The target was the Polymerase beta domain protein region protein from the Patescibacteria group.

Target sequence: MTKSDSLIKSLVAKITDYKPEKVIVFGSLVKGTWSKDSDIDLAIIKKTNQPFYRRAADVRKMLRSRIPLDVFVFTPKEYEEAKKTNELVAEIDRTGRIVYGSAS

Starting binder: MTIAEQLTALAREFERAARAGDPARVQEAFFELQERFQDNIRLVSDEVVDELASTLGRYSRSDARQFLLAVEFSRRAAARQ

Predicted structure:
């Protein structure tokens, strides 16, 4: 709880300048299987007109994490639709831990 | 060259950059592949998408997952127009 929570707090503190609506941690961190060789899996909900495929690079640069990040940035509309039809997004919604923002 | 051939060539550049350990070239090839796909979304088959994702995934699971989601969202948006 202490080391991974400290890492998450650090990432959230840096990402507030991005002004996301919500940040969700998922994957191995929430399943309790995270190790030093694991990526950190983040889903970010953000109102933006930027194309999907460019959003993650901006977030990675902002965070400057030494640990590899697997970042997905959805608009609220994309997230609400994809959680109904996409297996990964449905899993994020069911099992992910909200670490910033309110449950929408 | 066909769009499929152009995308395949970009995936091969991604592969060469990954093998060379050149992350800047990897990122550039990845973005160019994604832009070329976006500009030609209606011309690209599911079979080509799967082949591209397989190539990306040999070197980066993250990039393959990003690409497949980008494809899904772009096709969904295009279908509404």
């Amino acid at each position: 709880m202490t080391k991974s929570d400290s890492l998450i707090k650090s990432l959230v503190a840096k990402i507030t300048d991005y002004k996301p609506e919500k940040v969700i941690v998922f994957g191995s961190l929430v399943k309790g299987t995270w190790s030093k060789d694991s990526d950190i899996d983040l889903a970010i909900i953000k109102k933006t007109n930027q194309p999907f495929y460019r959003r993650a690079a901006d977030v990675r640069k902002m965070l400057r994490s030494r640990i590899p990040l697997d970042v997905f940035v959805f608009t609220p509309k994309e997230y609400e639709e994809a959680k109904k039809t996409n297996e990964l997004v449905a899993e994020i919604d069911r099992t992910g831990r909200i670490v910033y923002g309110s449950a929408s | 060259m066909t769009i499929a051939e152009q995308l395949t060539a970009l995936a091969r550049e991604f592969e060469r950059a990954a093998r060379a350990g050149d992350p800047a070239r990897v990122q550039e090839a990845f973005f160019e592949l994604q832009e070329r796909f976006q500009d030609n979304i209606r011309l690209v088959s599911d079979e080509v998408v799967d082949e591209l994702a397989s190539t990306l995934g040999r070197y980066s699971r993250s990039d393959a997952r990003q690409f497949l989601l980008a494809v899904e969202f772009s096709r969904r948006a295009a279908a509404r127009q």

All structures and outcomes here were computed from a structural model, so they are plausible predictions that no measurement has confirmed.

The first mutant carried Q27L in binder helix 2, where the glutamine had only grazed target A57 and K61. It was predicted to bind much more weakly than the starting design, which remained the parent. The leucine found no stable partner, and binder F31 lost its packing against target A57. A polar residue may suit this edge of the interface better.

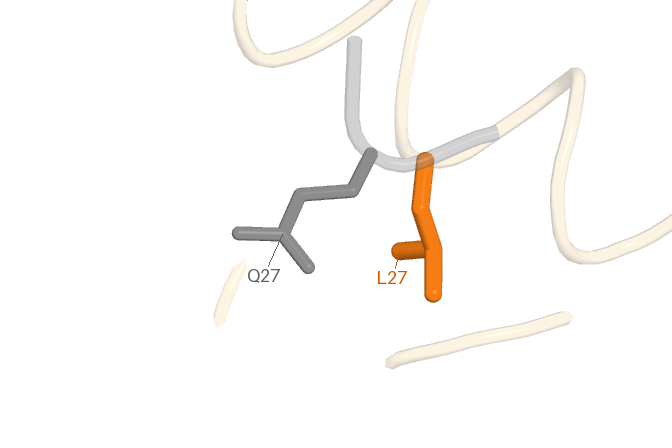
Q27L, with the old binder overlaid on the new pose, the old side chain gray and the new one orange; target residues, blue in close-ups, are too distant to appear here. Only one of the repeated predictions is pictured each time, with dashes for its possible hydrogen bonds; a bond that most other predictions lack is treated as absent in the text.

A70V enlarged a helix 4 alanine that rested against target F52. The mutant scored below the parent. Valine reached target Y53 as well as F52, but its β-branched shape, generally unfavorable in helices, may have cost more than the added contact returned.

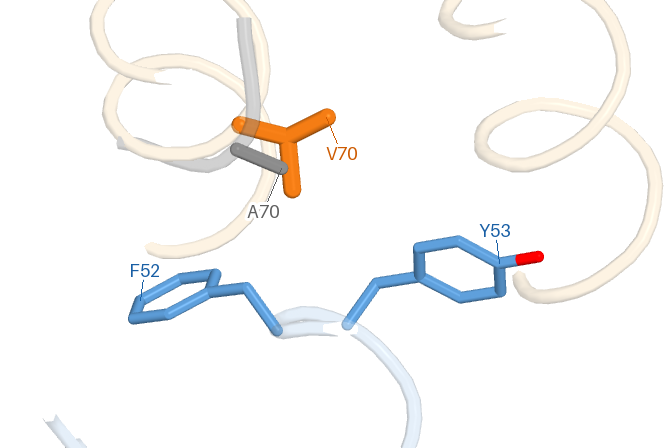
A70V beside target F52 and Y53.

Q34G removed a helix 2 side chain that lay against target Y53. This mutant was predicted to bind more tightly and became the parent. Glycine hardly touched Y53, but binder F31 now packed against target Y53 and R54, and binder R65 gained a salt bridge to target D41. Binder E35 lost its bridge to target R54. Removing the glutamine probably let the helix settle with its phenylalanine closer to the target.

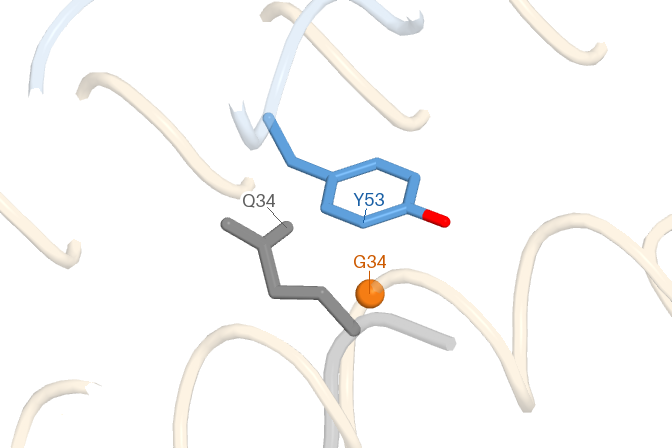
Q34G beside target Y53.

E35A shortened the neighboring glutamate, which also leaned on target Y53. The result was a poorer predicted binder than the parent. Alanine still met the ring, but the links from binder R65 to target D41 and from binder E72 to target T85 disappeared. Trimming helix 2 here may have altered how helix 4 sat.

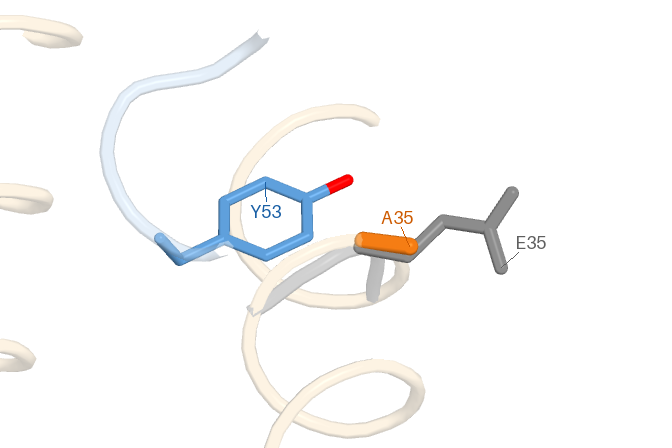
E35A with target Y53.

In helix 4, E72S replaced a glutamate that hydrogen-bonded to target T85 and N86 and packed against the latter. The mutant was predicted to bind more weakly. Serine only brushed N86 and was probably too short to make those bonds. New packing between binder R76 and target T85 evidently did not compensate.

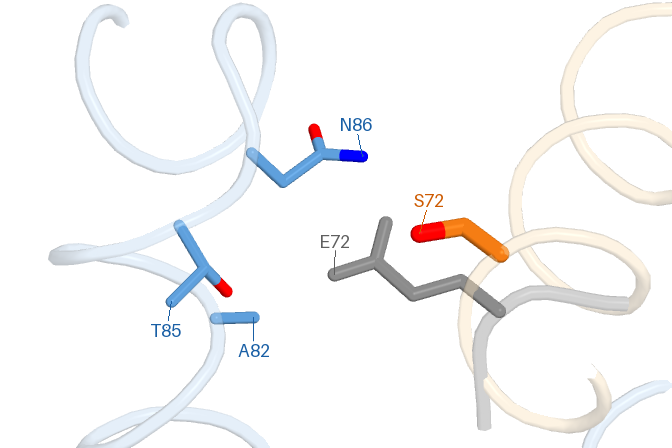
E72S near target A82, T85 and N86.

A70N changed the helix 4 alanine, which in this parent lightly touched target F52 and Y53. It scored about level with the parent and was not kept. Asparagine packed against both rings, while binder R65 lost its bridge to target D41, so gain and loss may have cancelled. Its tolerance suggested that size alone had not been valine's problem.

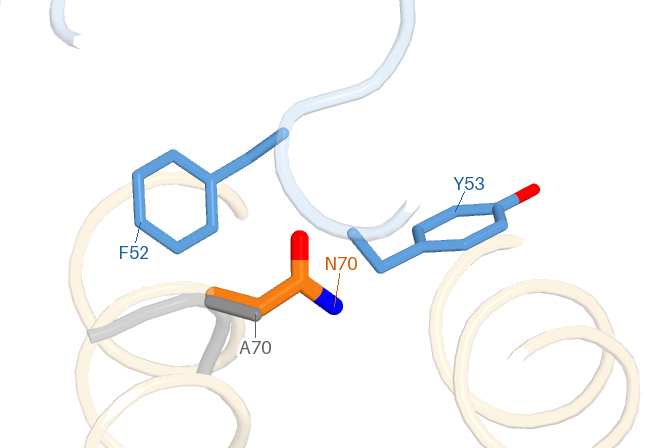
A70N beside target F52 and Y53.

E35Q took the charge off the helix 2 glutamate lying against target Y53. Predicted binding was essentially unchanged, and the parent was retained. Glutamine preserved the contact, suggesting that length and polarity mattered more here than the negative charge.

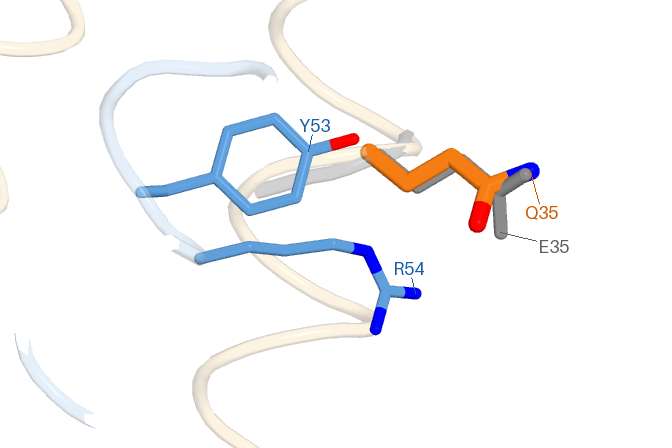
E35Q with target Y53 and R54.

S62K put a long, positive side chain in place of the helix 4 serine that hydrogen-bonded to target D70. This mutant scored far below the parent. Lysine lay along target D39 and D70 and formed a salt bridge with D39, but the hydrogen bond was gone. So were the bridge from binder R65 to target D41 and the packing of binder L69 and E72 against target F74 and N86, respectively. Although its charge suited the acidic patch, lysine's bulk probably displaced the helix.

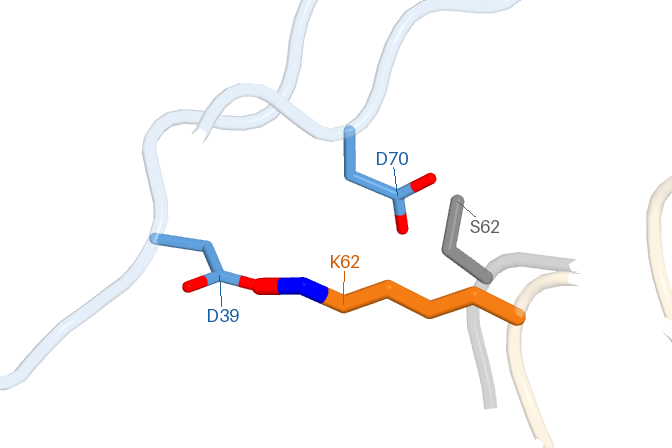
S62K with target D39 and D70.

F37V reduced a helix 2 phenylalanine that had no consistent contact with the target. The mutant was a better predicted binder and became the parent, now carrying both Q34G and F37V. Valine made no lasting contact either, and binder E72 lost its hydrogen bond to target T85. The contacts did not explain the gain.

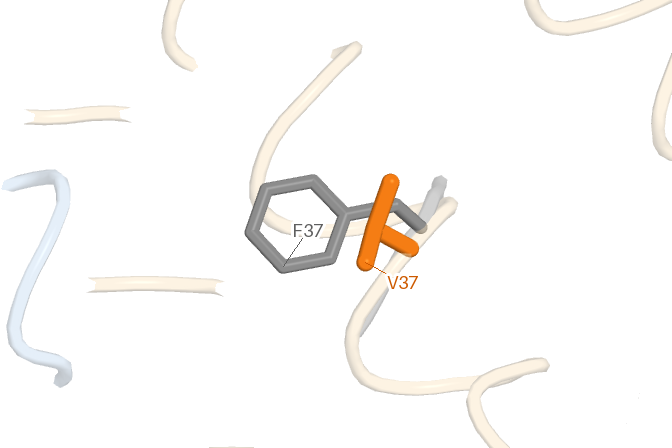
F37V, with no target residue near enough to be shown.

L69Y altered the helix 4 leucine nestled among target F52, F72 and F74. The mutant was predicted to bind far more weakly. Tyrosine kept F52 and F72 but traded F74 for target N86. Binder E72 stopped packing against N86 and binder F73 against target A82, although binder S62 gained a hydrogen bond to target R60. The larger, more polar side chain probably fitted this aromatic patch badly and disturbed its neighbors.

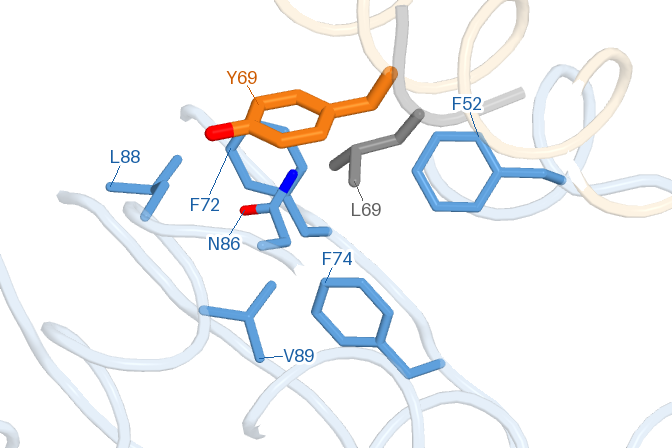
L69Y among target F52, F72, F74, N86, L88 and V89.

With E35L, a hydrophobic residue replaced the glutamate next to target Y53. A much poorer predicted binder resulted. Leucine still touched Y53, and binder Q66, L69 and E72 gained contacts with target F52, N86 and T85, respectively. These additions did not account for the drop, though a preference for polarity at position 35 would fit the earlier substitutions.

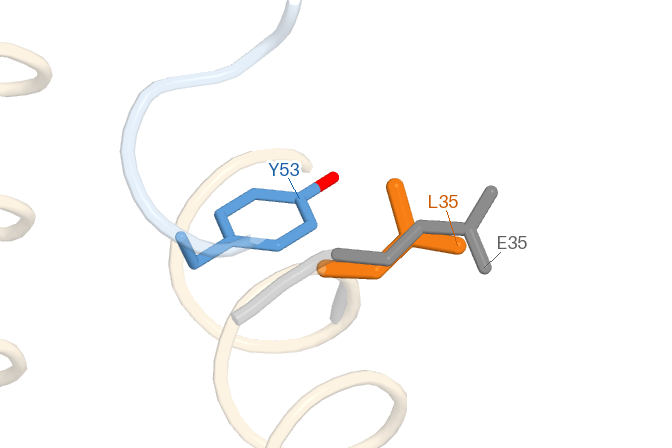
E35L beside target Y53.

F73Y added a hydroxyl to the helix 4 ring seated against target F52, F74, E78 and A82. It scored far below the parent. Tyrosine kept the same neighbors, and binder S62 gained a hydrogen bond to target R60, so the contacts offered no clear cause. One possibility was the cost of burying a hydroxyl without a partner.

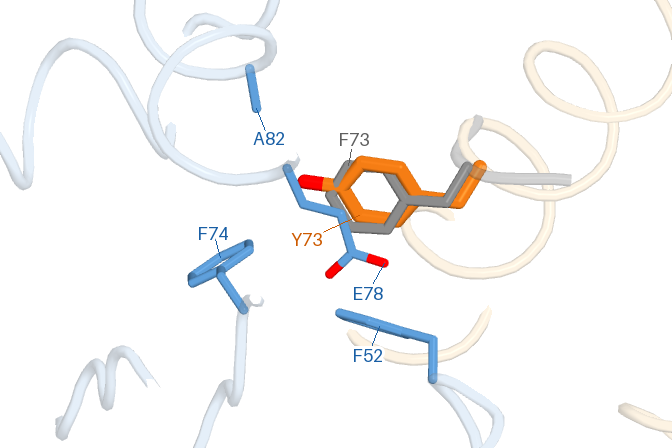
F73Y among target F52, F74, E78 and A82.

E35M exchanged the glutamate resting on target Y53 for a flexible, nonpolar chain. This mutant was predicted to bind much more weakly. Methionine scarcely reached Y53, binder F31 and Q38 both came off that ring, and F31 also left target A57. Instead, binder Q27 engaged A57 and the Y53 backbone, and binder E28 formed a salt bridge with target R54. Helix 2 appeared to have shifted, suggesting that length without a polar tip was not enough.

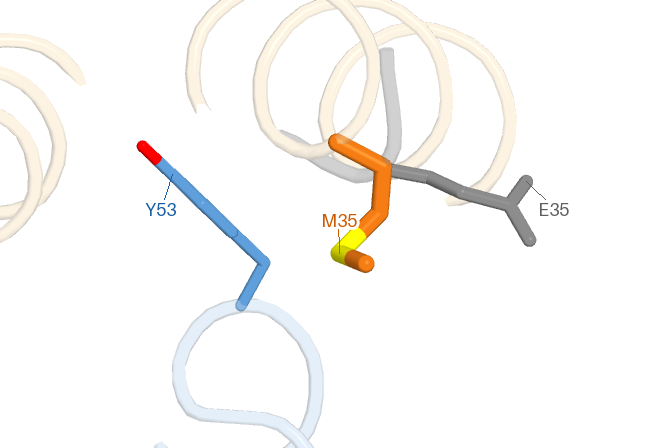
E35M beside target Y53.

Q38M replaced a helix 2 glutamine that also bordered target Y53. The mutant scored below the parent. Methionine held the same contact, leaving no obvious explanation, although a polar amide may be better suited to this spot.

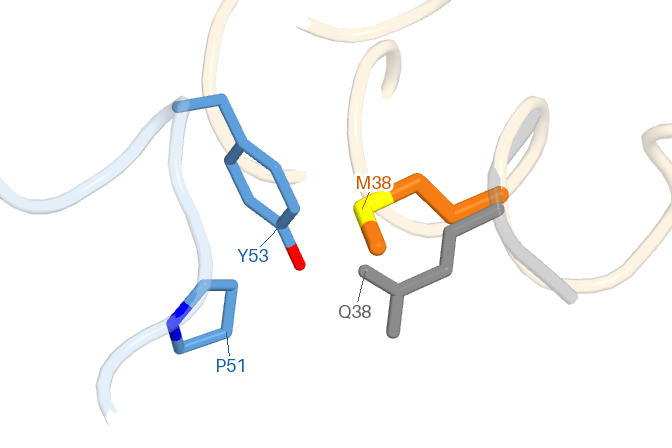
Q38M near target P51 and Y53.

E35Q was tried again, now in the parent containing V37, where the glutamate still lay against target Y53. The two scored about the same, and the substitution was not carried forward. Glutamine again kept the contact, supporting the inference that a long polar residue sufficed.

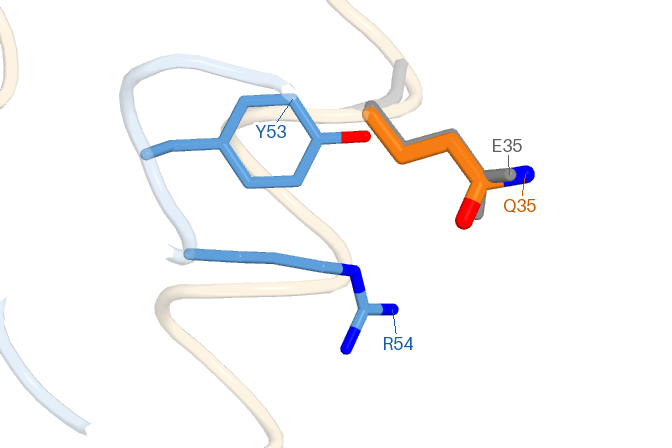
E35Q in the V37 background, with target Y53 and R54.

E72A truncated the helix 4 glutamate that packed against target N86 and hydrogen-bonded to it. This gave a poorer predicted binder. Alanine had no stable hold on the target, though binder S62 gained a hydrogen bond to target R60 and binder R80 no longer sat near the like-charged target K77. As with serine, the likely cause was a side chain too short to engage N86.

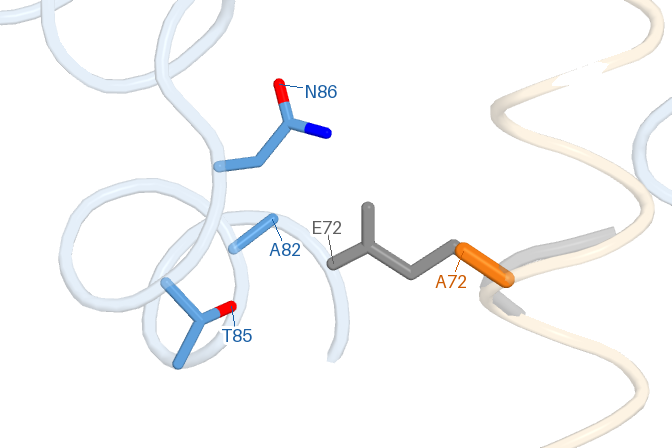
E72A near target A82, T85 and N86.

The best design combined Q34G and F37V. It was predicted to bind far more tightly than the starting binder, with a confidently modelled interface.

Final binder: MTIAEQLTALAREFERAARAGDPARVQEAFFELGERVQDNIRLVSDEVVDELASTLGRYSRSDARQFLLAVEFSRRAAARQ

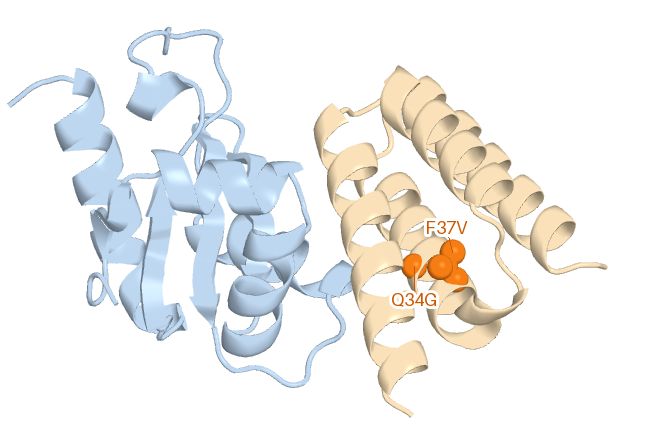
The final complex, with the target pale blue, the binder pale orange and the substitutions Q34G and F37V marked by orange spheres.

Overall, the predictions favored a binder whose helix 4 laid nonpolar side chains on the target's aromatic patch of F52, F72 and F74, with leucine at binder position 69 and phenylalanine at 73. Alanine suited position 70, where asparagine was also tolerated. Polar contacts surrounded this core: binder S62 bonded to target D70, binder R65 bridged target D41 and D70, and binder E72 reached target N86. Binder Q66, R76 and R80 engaged the target's V71 backbone, T85 and E81, respectively, though like R65 they were never varied.

On helix 2, the favored arrangement gathered binder F30, F31, E35 and Q38 around target Y53, with glycine at 34 and valine at 37. Long polar side chains scored best at 35 (glutamate or glutamine), and glutamine was preferred at 27 and 38. The predictions argued against nonpolar replacements at those three positions, tyrosine at 69 or 73, valine at 70, lysine at 62 and short residues at 72, even when a substitution added contacts of its own.